# Substitutions in a minibinder against an OmpA family protein

The target is an OmpA family protein from Betaproteobacteria.

Target sequence: MKQLMLYGLVCGLLLGCAGNRARTLDPAVQAAQEKAAAEKAVLEKKIETNMAIDPNFIPFQKLSPKLDDIGKGQLLRLLPRLKASKAIVVRGYCYRGDIGNAKAASQARAVEVKDFMTKAGIPENHITVRFDTGRKLHGVQLHYK

Starting binder: EYIIEYIIEYIKEKLYDIFLIIFMKYFEESAKERKKRGGDDDDDEDERLFQEYLKAKKFFKKFLSLL

All structures and outcomes described here are computed, and none has been measured.

## 1. Asp17→Thr

Asp17, in the binder's first helix, lies against the target's Lys66 and forms a salt bridge with it. With threonine there, predicted binding is essentially unchanged, and the starting design remains the incumbent. Thr17 keeps the packing without the charge pair, and the binder's Lys14 no longer sits near Lys66. Relief of that repulsion may offset the lost bridge.

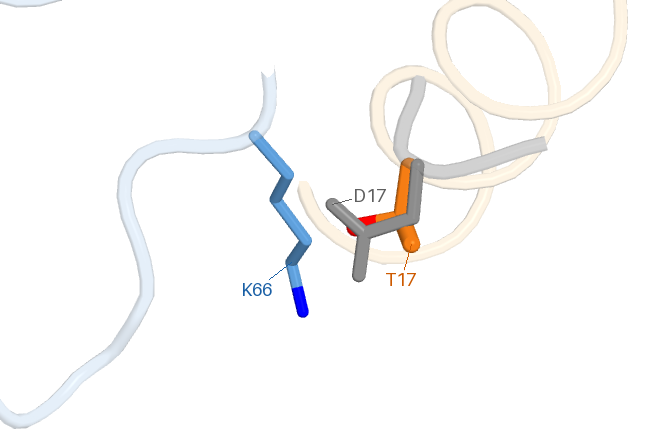
Asp17→Thr beside Lys66, with the old side chain gray, the new one orange and the target blue. In every panel, a dashed line is a polar contact in that particular model; the discussion ignores those that don't recur across predictions.

## 2. Phe27→Met and Arg34→Lys

In the first helix, Phe27 covers the target's Ala104 and Ala105 and makes a backbone hydrogen bond to its Asn101, which Arg34 also bonds. The double variant is a poorer predicted binder and is dropped. It has no reliable modelled placement. Methionine may cover the small alanines less well than a flat ring, but the shorter lysine could also be responsible.

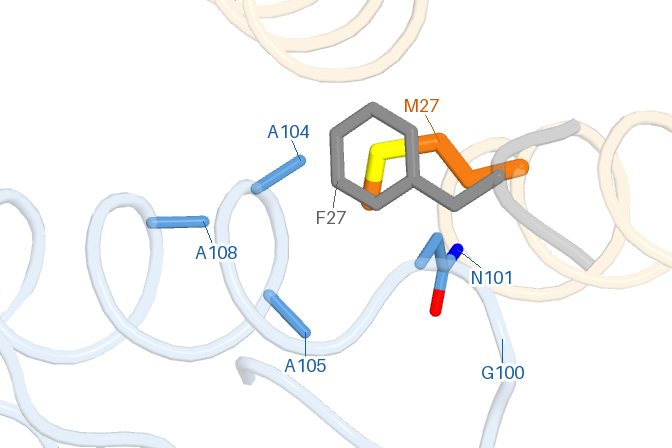
Phe27→Met with target residues Asn101, Ala104, Ala105 and Ala108.

## 3. Leu20→Met and Ala31→Ser

Leu20 nestles among the target's Pro65, Lys66 and Glu112, while Ala31, further along the first helix, meets its Gly100. Predicted binding is sharply reduced, and the incumbent stands. The model cannot place this variant with confidence. Flexible methionine may fit less snugly than branched leucine, or serine's hydroxyl may be unwelcome so near the target's backbone.

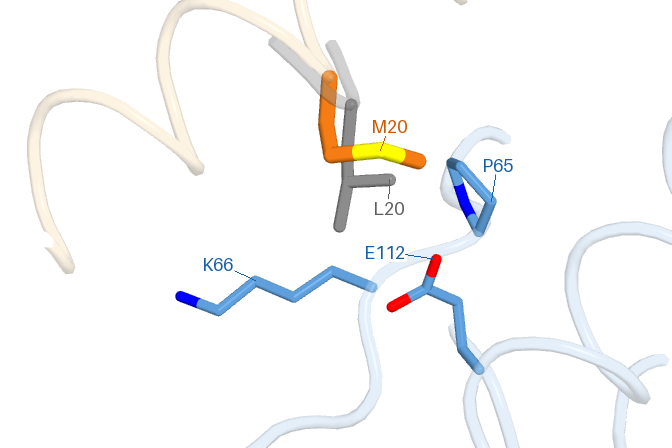
Leu20→Met, overlaid on the incumbent's pose, with target residues Pro65, Lys66 and Glu112.

## 4. Asp40→Gly

Asp40 lies in the loop between the binder's helices and has no stable contact with the target. The predicted effect is neutral, and the substitution is not kept. Glycine finds no partner either, suggesting that this side chain matters little to recognition.

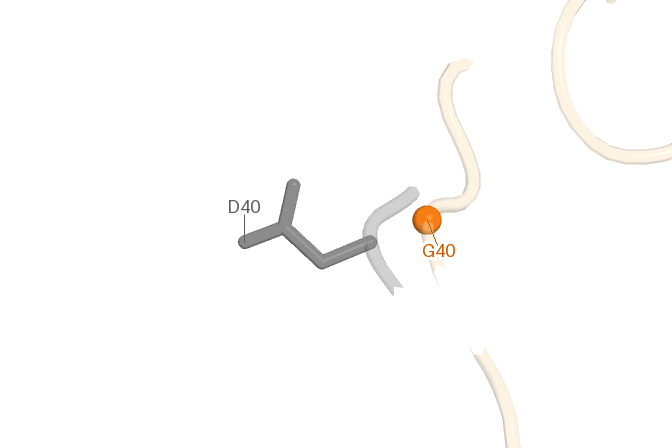
Asp40→Gly, with no target residue near enough to draw.

## 5. Arg34→Tyr

Arg34 hydrogen-bonds to Asn101 in a target loop. The tyrosine variant is inferior by the score, so arginine stays. Tyr34 makes no lasting contact, and the binder's Asp46 loses both its hydrogen bonds to the backbone of target Lys103 and Ala104 and its packing against Ala104. Arginine therefore seems to support a polar network beyond its own bond.

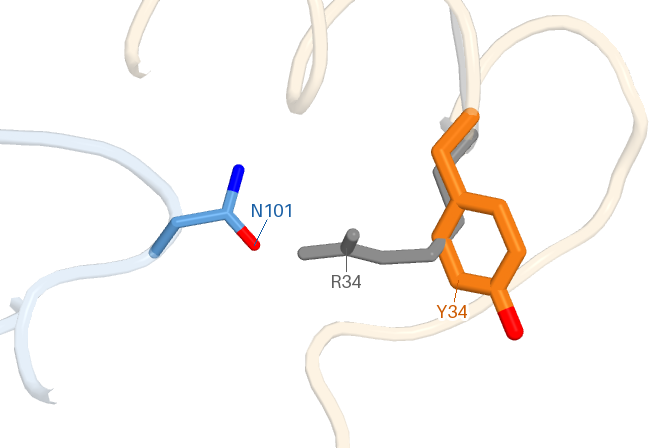
Arg34→Tyr beside the target's Asn101.

## 6. Leu20→Met and Phe27→Met

Leu20 touches the target's Pro65, Lys66 and Glu112, and Phe27 rests on its Ala104 and Ala105. By the model, the double methionine variant is far less likely to bind, and it is discarded. No dependable complex emerges. Both side chains remain hydrophobic, so shape probably matters at one or both sites.

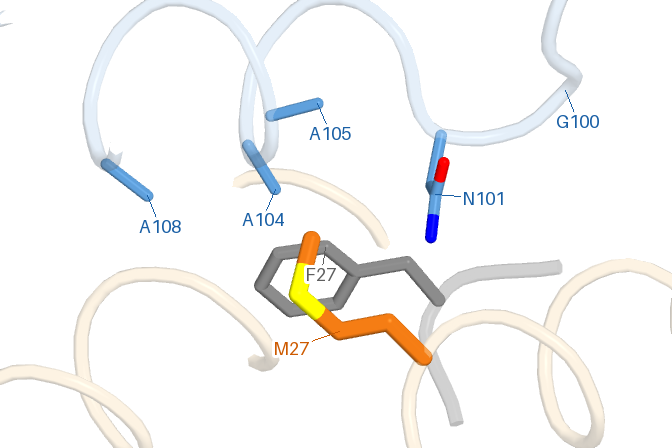
Phe27→Met near the target's Gly100, Asn101, Ala104 and Ala105.

## 7. Phe27→Trp and Lys61→Leu

Phe27 sits on the target's alanine patch, and Lys61, in the second helix, pairs with the target's Asp115. The predicted effect is negative, leaving the incumbent in place. Trp27 retains the old contacts and also reaches target Ala108, but Leu61 engages nothing. The binder's Met24 loses contact with target Ala105, and its Asp46 loses the bond to Ala104. Either the missing salt bridge or displacement by the larger ring could explain the decline.

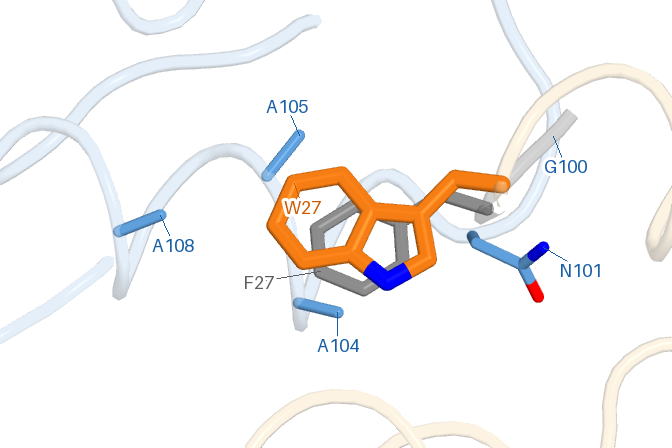
Phe27→Trp with target residues Asn101, Ala104, Ala105 and Ala108.

## 8. Ile3→Ala

Ile3, near the binder's amino terminus, has no persistent partner on the target. Trimming it leaves predicted binding about the same, and isoleucine is retained. Alanine is equally unengaged, as expected of a position outside the working interface.

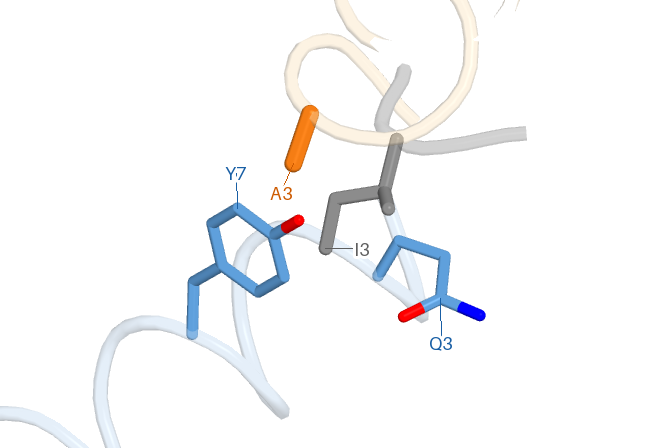
Ile3→Ala with the target's Gln3 and Tyr7.

## 9. Glu28→His and Tyr53→Trp

Glu28 leans on the target's Ile99. Tyr53, in the second helix, covers target Ala108 and Val111 and hydrogen-bonds to Glu112. Together the substitutions give a poorer predicted binder, and neither is kept. His28 adds a bond to the backbone of target Gly100, but Trp53 holds only Ala108. The binder's Leu20 and Lys57 also lose their packing against Glu112 and Val111, respectively. The losses around tyrosine's ring and hydroxyl plausibly outweigh the new bond, though the two substitutions are not separated.

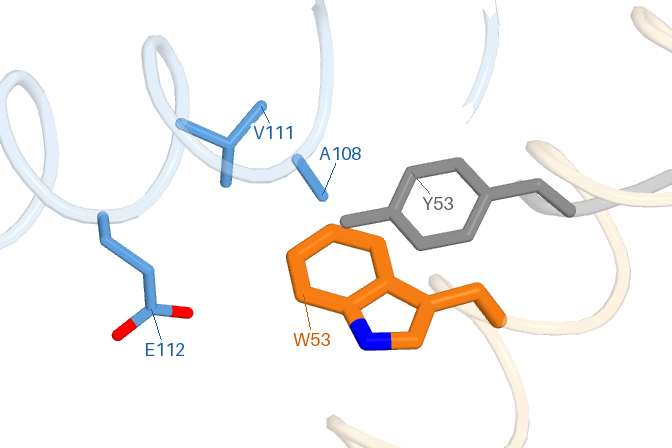
Tyr53→Trp with target residues Ala108, Val111 and Glu112.

## 10. Tyr6→Asn and Leu49→Arg

Tyr6 makes no regular target contact, whereas Leu49, in the second helix, rests against the target's Asn101. This variant is much inferior by the score and is set aside. Its placement is too uncertain for contacts to explain why. Arginine might be repelled by the target's nearby Lys103, or asparagine, a poor helix former, might weaken the binder's fold.

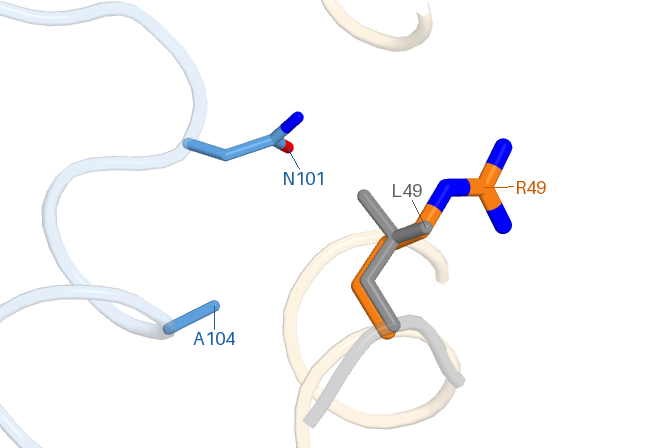
Leu49→Arg beside the target's Asn101 and Ala104.

## 11. Phe27→Leu and Arg34→Ala

Both original residues bond to the target's Asn101, and Phe27 also covers the neighbouring alanines. Predicted binding is reduced, so the incumbent continues. The model offers no trustworthy arrangement. Alanine cannot supply arginine's hydrogen bond, echoing step 5, and leucine offers less surface than phenylalanine, so either may contribute.

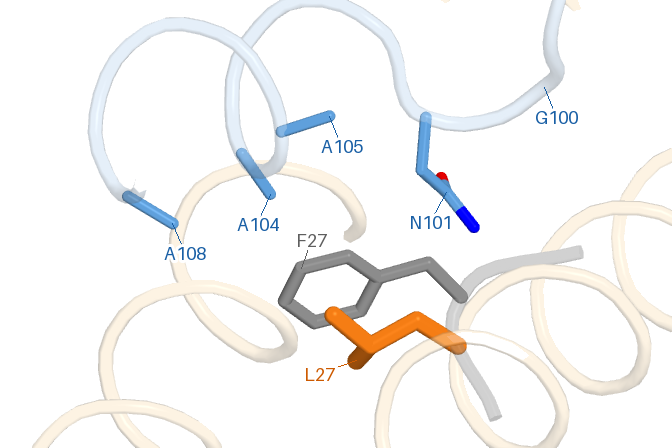
Phe27→Leu, overlaid on the incumbent's pose, with target residues Asn101, Ala104 and Ala105.

## 12. Asp17→Tyr and Lys57→Asn

Asp17 pairs with the target's Lys66. Lys57, in the second helix, lies across target Val111 and forms salt bridges with Glu112 and Asp115. The predicted effect is strongly negative, and the pair is rejected. New contacts cannot be assigned reliably. Since position 17 tolerates losing its charge in step 1, suspicion falls on the short, neutral Asn57, although tyrosine's bulk may also interfere.

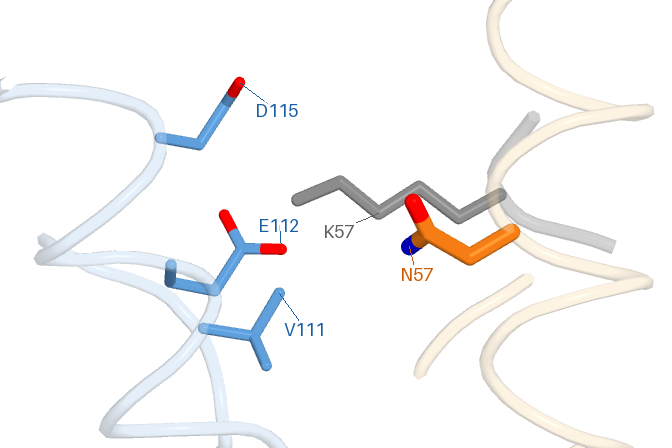
Lys57→Asn with target residues Val111, Glu112 and Asp115.

## 13. Glu13→Arg

Glu13, in the first helix, forms a salt bridge with the target's Lys72. After the charge reversal, predicted binding is roughly unchanged, as is the incumbent's standing. Arg13 has no settled contact, and the binder's Lys14 is no longer close to target Lys66. The bridge appears dispensable, as solvent-exposed ion pairs often are.

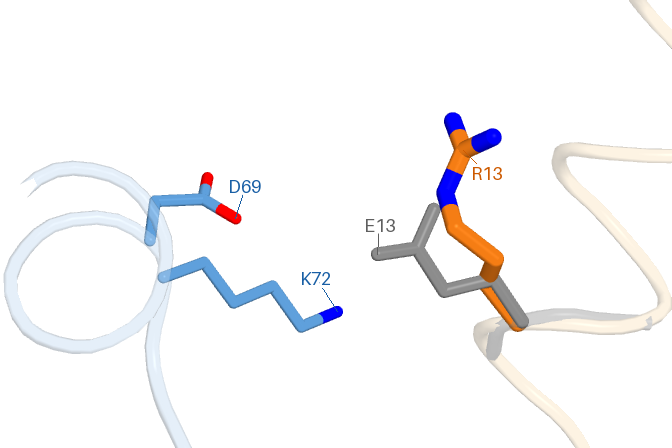
Glu13→Arg near the target's Asp69 and Lys72.

## 14. Glu47→Asp and Phe60→Met

In the second helix, Glu47 only grazes the target's Lys103 and Gln107, and Phe60 has no consistent target contact. Predicted binding is improved, and the variant becomes the incumbent. Asp47 forms a salt bridge with Lys103, while Met60 remains unengaged. The shorter acid probably positions its carboxylate better, though an indirect contribution from methionine cannot be excluded.

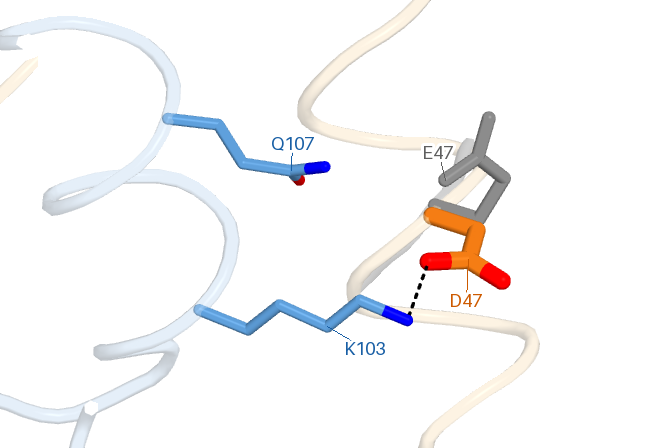
Glu47→Asp with the target's Lys103 and Gln107.

## 15. Asp46→Asn

Asp46 sits against the target's Asn101, Lys103 and Ala104, where a loop enters a helix, and bonds to the backbone of the latter two. The asparagine variant is a better predicted binder and takes over as incumbent. Asn46 keeps those backbone bonds and adds a hydrogen bond to Asn101, while giving up the packing against Ala104. An amide can donate as well as accept hydrogen bonds, which likely suits this junction better than a carboxylate.

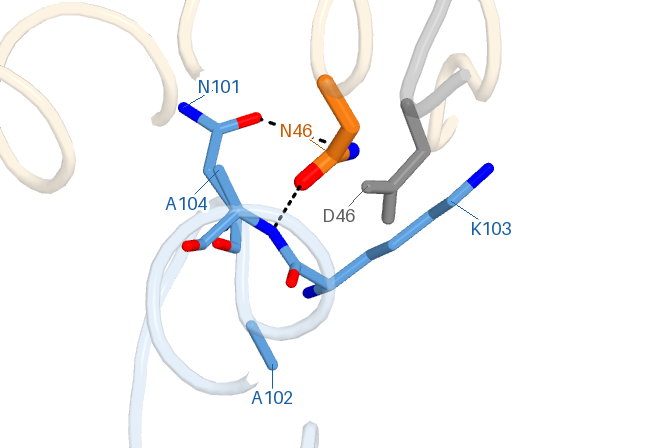
Asp46→Asn with target residues Asn101, Ala102, Lys103 and Ala104.

## 16. Lys57→Glu

In the incumbent, Lys57 lies against the target's Val111 and Asp115 and pairs with both Glu112 and Asp115. With glutamate, the design is far less likely to bind, by the model, so lysine stays. No convincing complex is obtained. An acid facing two acids presumably turns attraction into repulsion. Together with step 12, this suggests a need for positive charge here.

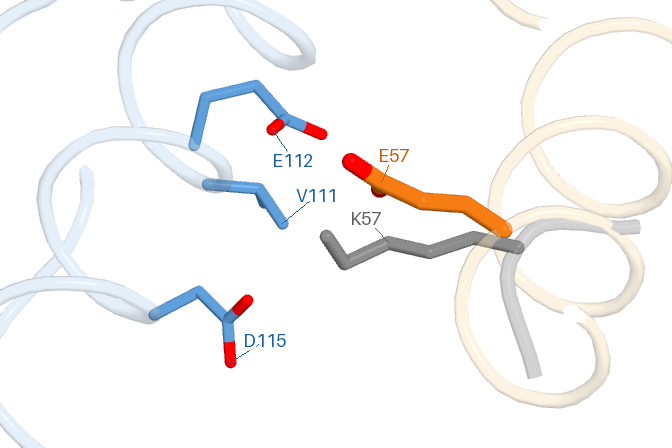
Lys57→Glu, overlaid on the incumbent's pose, with target residues Val111, Glu112 and Asp115.

## 17. Glu13→Thr and Glu45→Gln

Glu13 now lies near the target's like-charged Asp69, and Glu45, in the second helix, just brushes its Asn101. The predicted effect is about neutral, and neither substitution is adopted. Thr13 sheds the unfavorable pairing and Gln45 hydrogen-bonds to Asn101. Both changes look helpful, so the contacts do not explain the lack of gain.

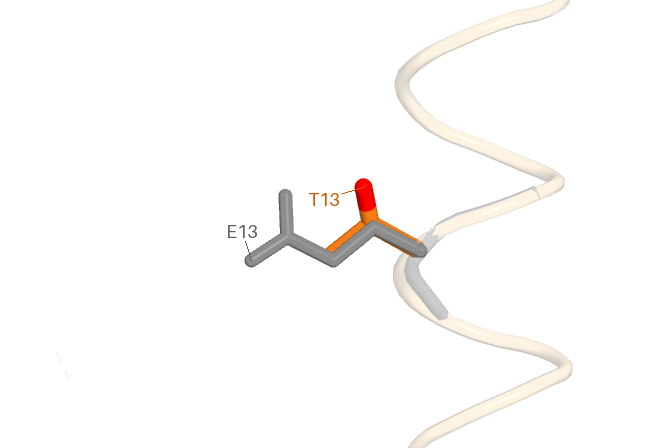
Glu13→Thr, with the old binder overlaid on the new pose and no target residue near enough to draw.

## What this target wants from a binder

The best design comes from step 15 and carries Asp46→Asn, Glu47→Asp and Phe60→Met. Its predicted binding is greatly improved over the start, and its interface is modelled with confidence.

Final binder: EYIIEYIIEYIKEKLYDIFLIIFMKYFEESAKERKKRGGDDDDDENDRLFQEYLKAKKFMKKFLSLL

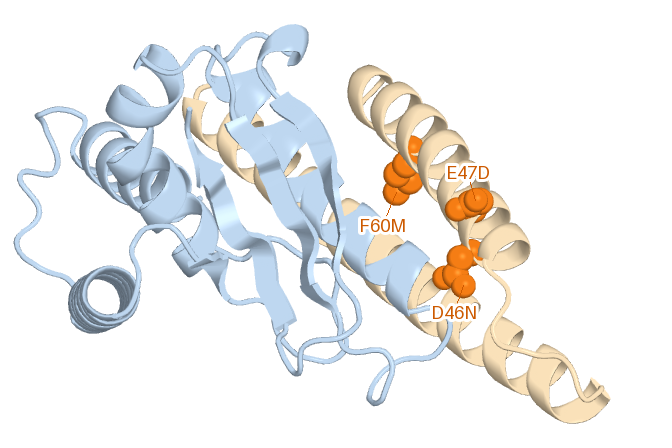
The final complex, with the target pale blue, the binder pale orange and the substituted side chains as orange spheres.

The predictions favor a hydrophobic core flanked by specific polar contacts. In the core, binder Leu20 and Met24 meet the target loop around Pro65, while Phe27, Phe50, Tyr53 and Leu54 cover the target helix from Ala104 to Val111. The binder's Tyr16 and Tyr53 add hydrogen bonds to target Glu112.

On one flank, the target's Asn101 and Lys103 favor a binder with arginine at 34, an amide at 46 and probably a short acid at 47, joined by Asp43 in pairing with Lys103. On the other, the target's Glu112 and Asp115 call for a long, positive side chain at binder position 57, and perhaps at 61.

The predictions argue against an acid at 57 or tyrosine at 34. Reshaping binder positions 20, 27, 49 or 53 also looks risky, though that evidence comes only from paired substitutions. Positions 3, 13, 40 and 45 tolerate the changes tried, as 17 tolerates threonine, but without predicted gain.